# Fitting a minibinder to a ToxN/AbiQ family toxin

A tyrosine on a target loop marks one edge of this site, beside a helix that runs from small and hydrophobic side chains into a cluster of lysines. The target is a type III toxin-antitoxin system toxin of the ToxN/AbiQ family, from Eubacteriales. All structures and binding effects here are computed, not measured.

Target sequence: MSITCCYIKEQYFKEHSSFVKMLDPGNTAKQSHRSYLCLKITNDGNDYYLPLRNNLGADVRPYGRIGHSVPSASRSDAGLDYRYALIVNDSKYIEIPTTQKIPNKQWNKITADYNNIISEFTVYLSGFKKALKKNRINREALYRESSLINFTSELTS

Starting binder, 80 residues: MSEEEREDRRIARLLYEIFKDDLKSGRVTPRELARYFASLFDEEDYMYYAEYVFEEDGLPSREIRRELRREYRELRDRLR

Here is the predicted structure of the unmutated complex.
């Protein structure tokens, strides 16, 4: 199986400047240099992109709920943040580097934990969809800051 | 069984599989698990999904059930 990390091109962020709850809003250069884990879910037609962050913050605990711990040599609280997942179904916006750019320690953990990450994100996504259907997004701390709010049409089709 | 019920059973199972080892080691408390469970299932049917998952693995916890009841009471109060 090919586990893929990629960048999302600056063009994507420029064309979607109206999106809310984004990491680094208004800074498309920084957004385009962030590493994302590319992920598909069985029987789901969307391509999900999970951002790697240097600092998940204390509110992400316990790990597995809204983020996955992927420590680096310098950042013990680095990891993947499910709240800021993006759906990008057009491959023109995706840049796959010829050599993998994530530090080896983090890459080894991502590849070792890949199935767990899929399961964790699947549960998070299900909770977001339920909150969306019941109009609870703004009431639920788990979901109210999620970038997934930009993708309601993709999530309800 | 409806498609929605089948999906909910699958999600309940995934939630347990994700955290079962963390529960055994103490990295996740029953209260923390109950809080997440409450975000996924409605008060009307949460015990059905909790019992489905725990009954199948043979490891139901009185503490988890107590914390679930507590969380749904607190959630009801916050959502008013």
């Amino acid at each position: 199986m090919s586990i893929t990390c990629c960048y999302i091109k600056e063009q994507y962020f420029k064309e979607h400047s109206s999106f809310v709850k984004m990491l680094d809003p208004g800074n498309t250069a920084k957004q385009s240099h962030r590493s994302y884990l590319c992920l598909k879910i069985t029987n789901d037609g969307n391509d999900y992109y999970l951002p790697l962050r240097n600092n998940l913050g204390a509110d992400v605990r316990p790990y597995g709920r809204i983020g996955h711990s992927v420590p680096s040599a310098s950042r013990s609280d680095a990891g993947l943040d499910y709240r800021y997942a993006l759906i990008v179904n057009d491959s023109k916006y995706i840049e796959i580097p010829t050599t993998q750019k994530i530090p080896n320690k983090q890459w080894n953990k991502i590849t070792a934990d890949y199935n767990n990450i899929i399961s964790e994100f699947t549960v998070y996504l299900s909770g977001f969809k339920k909150a969306l259907k019941k109009n609870r997004i703004n009431r639920e701390a788990l979901y109210r800051e999620s970038s997934l709010i930009n993708f309601t049409s993709e999530l309800t089709s | 069984m409806s498609e929605e019920e089948r999906e909910d059973r699958r999600i309940a199972r995934l939630l347990y599989e994700i955290f079962k080892d963390d529960l055994k080691s103490g990295r996740v408390t029953p209260r923390e698990l109950a809080r997440y469970f409450a975000s996924l299932f409605d008060e009307e049917d949460y015990m059905y999904y909790a019992e489905y998952v725990f009954e199948e693995d043979g490891l139901p916890s009185r503490e988890i059930r107590r914390e679930l009841r507590r969380e749904y009471r607190e959630l009801r109060d916050r959502l008013r």

Each candidate makes one or more swaps in the reference, the best design so far.

## L14I and I18L

In binder helix 1, L14 rests on target T122 and V123, and I18 on target S119, E120 and V123. The predicted affinity conferred by L14I and I18L exceeds that of the starting design, so both carry forward.

The binder shifts: I14 meets target S119 and T122, L18 reaches N116 and Y63, and binder F19, D22 and Y36 also engage Y63. Gathering around that ring may explain the gain, though neither swap is tested alone.

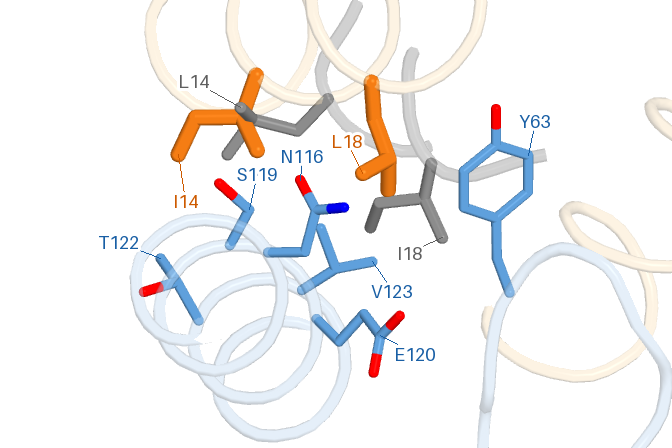
I18L and L14I near target Y63, S119, T122 and V123, with old side chains gray, new ones orange and target residues blue. Here and below, any dashes link polar atoms that lie close in one sampled model; the description keeps to bonds found in a majority of the models.

## F19N and R65A

Binder F19 leans on target Y63, while the binder's own R65, in helix 4, has no steady target contact. In this binder, F19N with R65A is predicted to reduce binding sharply.

N19 still touches target Y63, but binder L18 and D22 lose their hydrogen bonds to it. A small polar amide may suit this spot poorly, or R65A may disturb the binder itself.

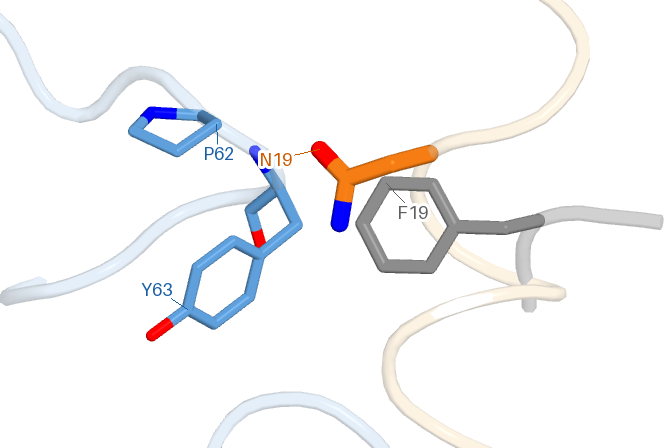
F19N beside target P62 and Y63.

## Y48F, D57A and L75A

Binder Y48 and D57 lie in helix 3 and L75 in helix 4, none in steady contact with the target. The binder bearing all three swaps is expected to stick better than the reference, and replaces it.

The new side chains also stay off the target, but binder D42 gains a salt bridge to target K134 and V28 reaches Y63. The benefit is presumably indirect.

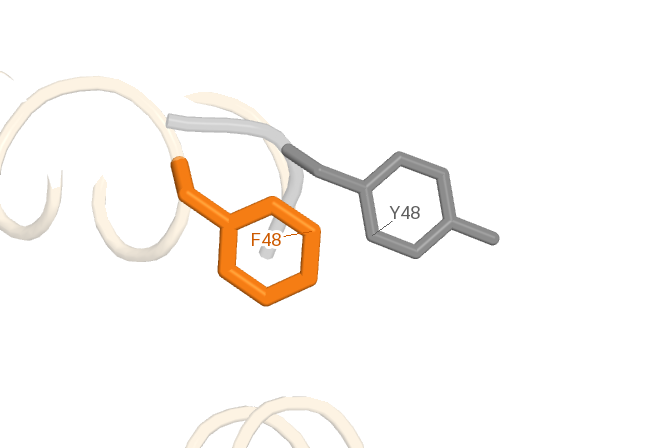
Y48F, with the old binder laid onto the new pose and no target residue close enough to draw.

## E71L

Binder E71, in helix 4, makes no lasting target contact. The E71L variant is predicted to show binding on par with the reference, which stays. The leucine finds no partner either.

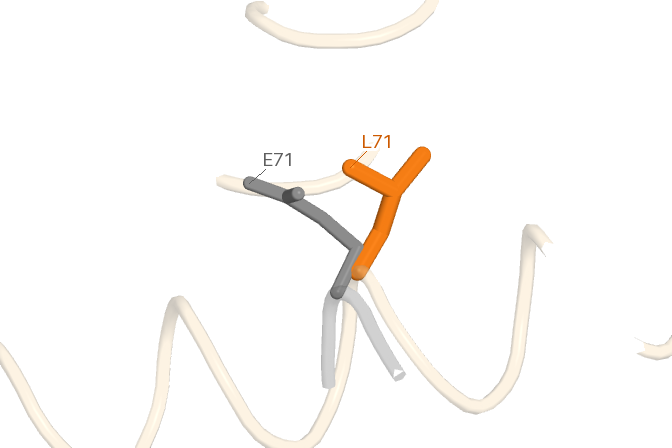
E71L, with no target residue close enough to draw.

## L40I, D42Q and D45E

Binder L40, in helix 2, nestles against target R65, Y124 and L142, with a backbone hydrogen bond to Y143. Binder D42 (loop) pairs with target K134, and D45 (helix 3) with K130 and K134. Together, L40I, D42Q and D45E greatly weaken predicted binding.

I40 loses target Y124 and Y143, neutral Q42 hydrogen-bonds to E140, and E45 pairs with R136. All three acids that bridged target K134, including binder E44, let go. Poorer packing and lost charge pairing could both contribute.

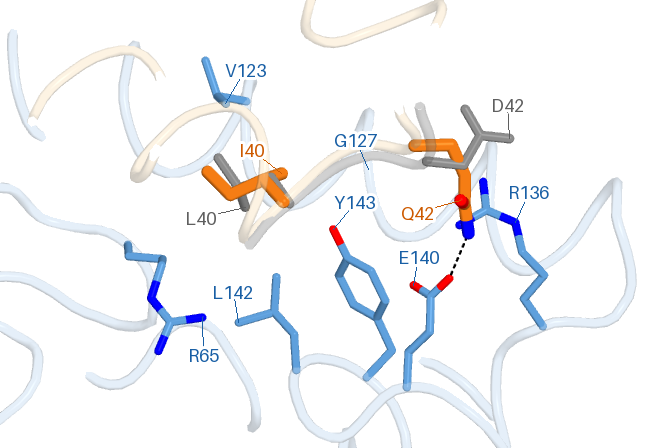
L40I and D42Q among target R65, R136, E140, L142 and Y143.

## I11V, Y36T and D45L

Binder I11 touches target S126, Y36 lies against Y63 and R65, and D45 bridges K130 and K134. Modelling suggests that I11V, Y36T and D45L together hinder recognition of the target.

V11 only grazes the target, T36 keeps just Y63, and L45 touches K130 but cannot form salt bridges. Each gives something up, so the cause is unresolved.

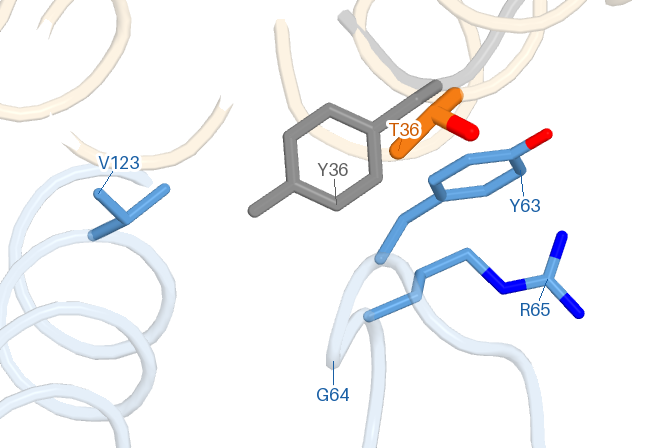
Y36T near target Y63, G64, R65 and V123.

## R76K

Binder R76, in helix 4, pairs with target E140 but sits near the like charge of R136. The computed affinity conferred by R76K about equals that of the reference, so arginine stays. Lysine keeps the salt bridge, suggesting that either cation serves.

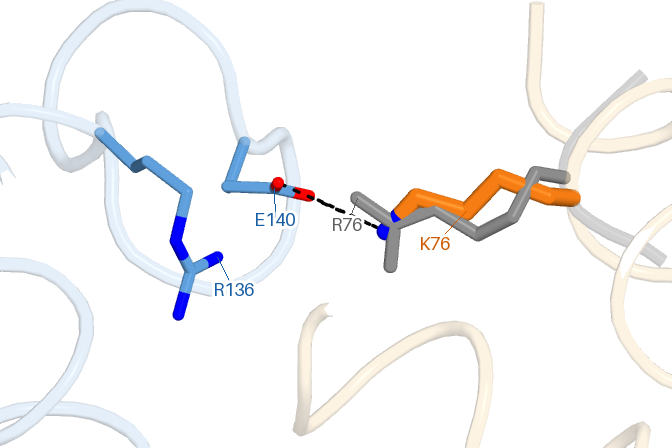
R76K beside target R136 and E140.

## L40V

Binder L40 fits among target R65, Y124 and L142. In this binder, L40V alone is predicted to reduce binding severely.

Valine keeps target L142 and the backbone bond to Y143, but loses R65 and Y124. Isoleucine also missed Y124, so leucine, which branches farther from the backbone, probably fills this pocket better than either.

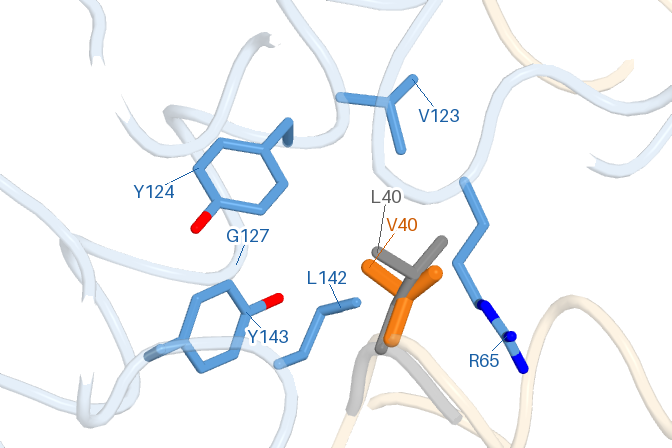
L40V among target R65, Y124, L142 and Y143.

## D45E

Binder D45 forms salt bridges with target K130 and K134. The binder bearing D45E is expected to stick about as well as the reference, and the swap is not kept.

E45 retains both bridges and adds target R136. Charge seems to matter more than length here, and this swap alone cannot account for the drop seen with L40I and D42Q.

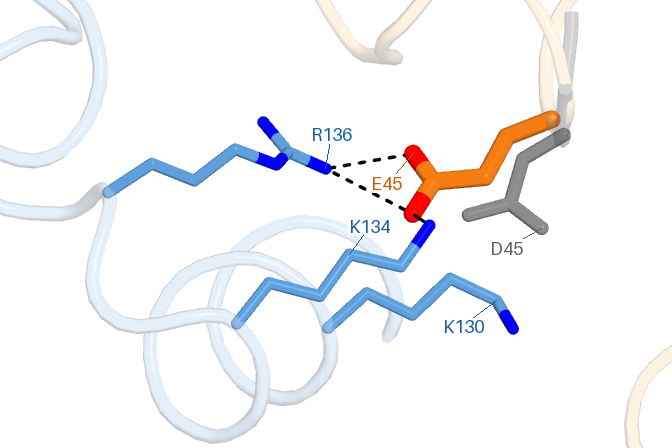
D45E near target K130, K134 and R136.

## L15I

Binder L15, in helix 1, rests on target V123. The L15I variant is predicted to show stronger binding than the reference, and it becomes the new one.

I15 touches the same valine, while binder S39 gains a hydrogen bond to target R65. That bond also appeared with R76K without benefit, so a snugger hydrophobic fit is a plausible but unproven reason.

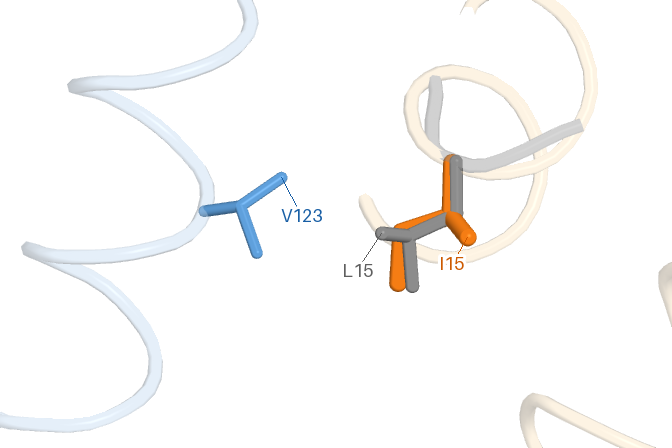
L15I against target V123.

## I14L and D45Q

Binder I14 spans target S119 and T122, and D45 pairs with K130 and K134. Combined, I14L and D45Q markedly weaken modelled binding.

The binder shifts, L14 keeps only target T122, and Q45 has no steady partner. Losing the acid likely hurts, though restoring leucine may contribute too.

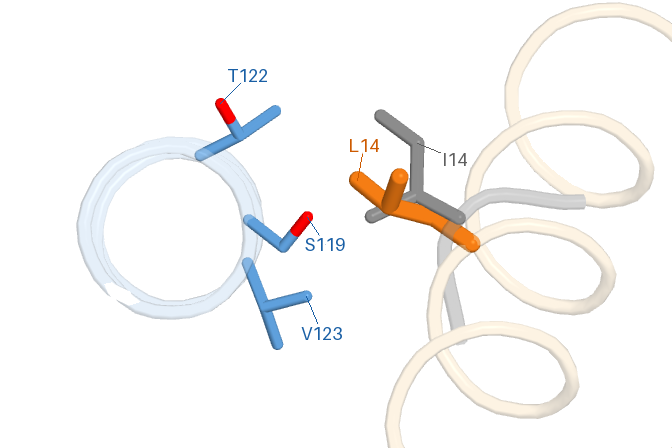
I14L near target S119, T122 and V123.

## F19Y

Binder F19 lies against target Y63. Modelling suggests that F19Y hinders recognition of the target.

Y19 keeps that contact and adds a hydrogen bond to the backbone of target Y63. The contacts do not explain the loss, although stripping water from a hydroxyl can cost more than its new bond repays.

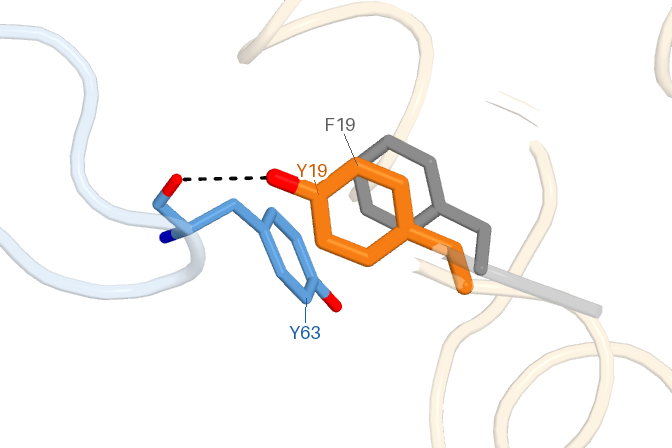
F19Y beside target Y63.

## R35S and Y49D

Binder R35 (helix 2) only brushes target R65, and Y49 (helix 3) skims S126 and K130. The predicted affinity conferred by R35S and Y49D trails that of the reference by a wide margin.

Neither replacement holds a target contact, and binder E4, I14 and D42 each lose one. The old residues may support the binder's shape, which would matter more than their faint contacts suggest.

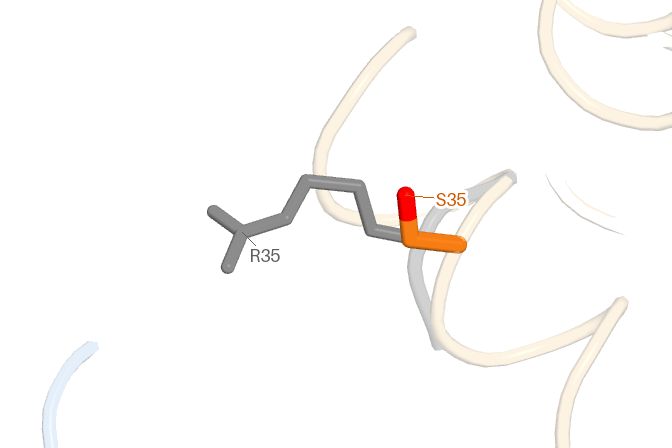
R35S, with the old binder laid onto the new pose and no target residue close enough to draw.

## L18I

Binder L18 sits on target S119 and E120. In this binder, L18I is predicted to leave binding essentially unaltered, so leucine stays.

I18 keeps both contacts and adds target Y63. Either isomer seems to fit, hinting that L14I mattered more in the first candidate.

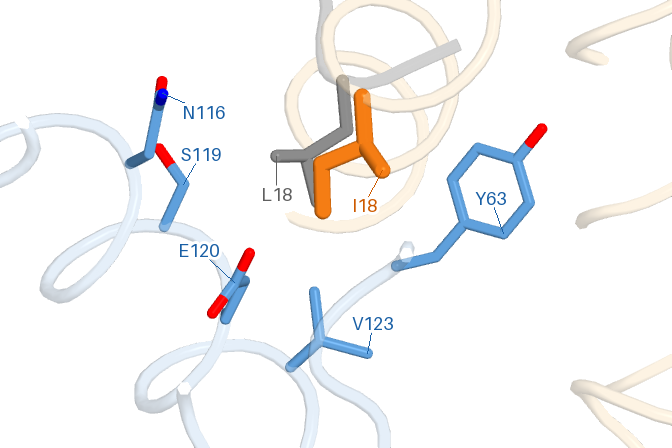
L18I near target Y63, S119 and E120.

## F19L and D22E

Binder F19 and D22 both touch target Y63, D22 through a hydrogen bond. The binder bearing F19L and D22E is expected to stick about as well as the reference, which is retained.

Both new side chains lose steady target contact, so these links to Y63 appear dispensable. Leucine's being tolerated, unlike tyrosine, hints that position 19 prefers a nonpolar side chain.

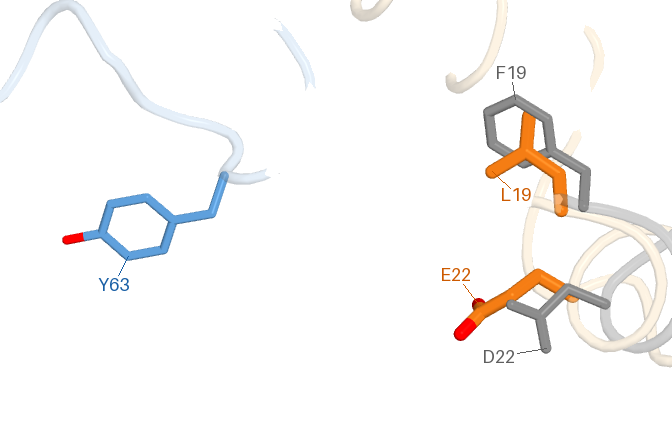
D22E and F19L near target Y63.

## E4D, E32N and F41M

Binder E4 pairs with target K133, E32 has no steady partner, and loop residue F41 covers V123, G127 and K130. The variant with E4D, E32N and F41M is predicted to show weaker binding than the reference.

D4 keeps its bridge and N32 stays unengaged, but M41 merely grazes target R136. Losing a flat ring over the exposed backbone at target G127 is the likeliest cause, though it is not isolated.

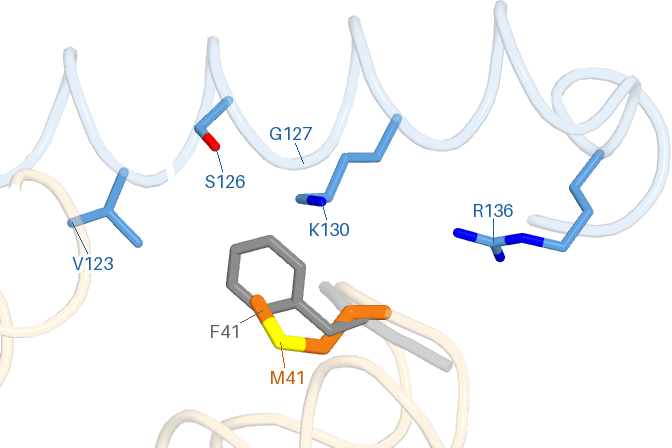
F41M near target V123, G127, K130 and R136.

## I11L, L18F and D42N

Binder I11 contacts target S126, L18 meets S119 and E120, and D42 bridges K134 and touches R136. Together, I11L, L18F and D42N greatly weaken computed binding.

The binder shifts: L11 hardly reaches target S126, F18 moves onto I118, S119 and T122, and N42 loses K134. Binder I14 loses both its contacts. The bulky ring may displace helix 1, while the amide removes a charge pair.

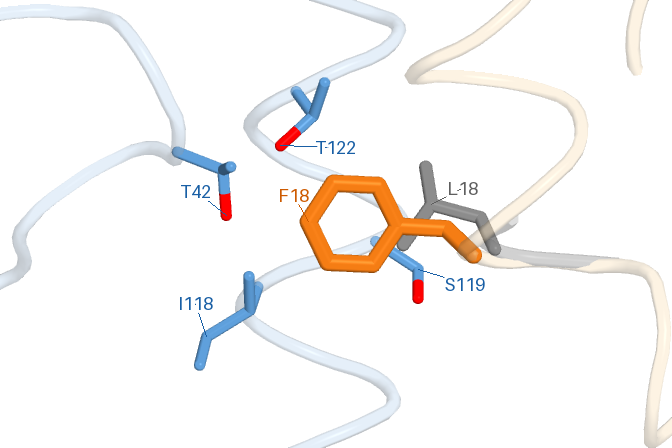
L18F near target T42, I118, S119 and T122, with the old binder laid onto the new pose.

## What this target wants

The best design carries L14I, L15I, I18L, Y48F, D57A and L75A. It is predicted to bind far better than the start, with a confidently modelled interface.

Final binder: MSEEEREDRRIARIIYELFKDDLKSGRVTPRELARYFASLFDEEDYMFYAEYVFEEAGLPSREIRRELRREYREARDRLR

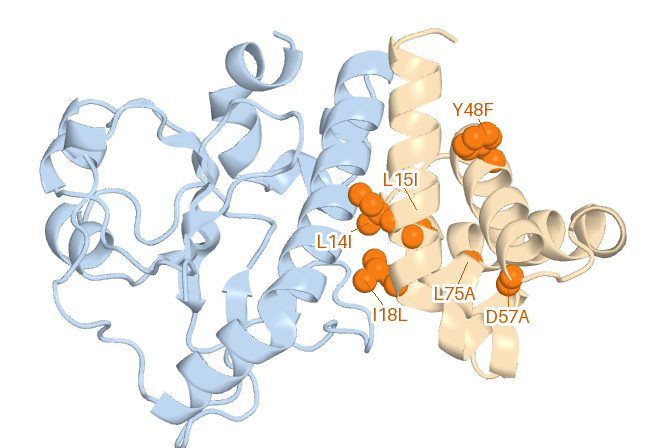
The final complex, with the target pale blue, the binder pale orange and side chains that differ from the start as orange spheres.

The predictions favor medium-sized aliphatic side chains along binder helix 1: isoleucine at 14 and 15 against target S119, T122 and V123, and leucine or isoleucine at 18. The clearest preference is for leucine at binder 40, among target R65, Y124 and L142. Evidence from combined swaps also favors keeping binder F41 over target G127, acids at binder 42 and 45 facing the lysines, and binder I11 and Y36. Either acid serves at 45, and either arginine or lysine at 76.

The predictions argue against valine at binder 40, polar groups at 19 and, less certainly, isoleucine at 40, a ring at 18, neutralizing the acids or replacing R35 and Y49 together. Extra contacts alone do not guarantee better predicted binding.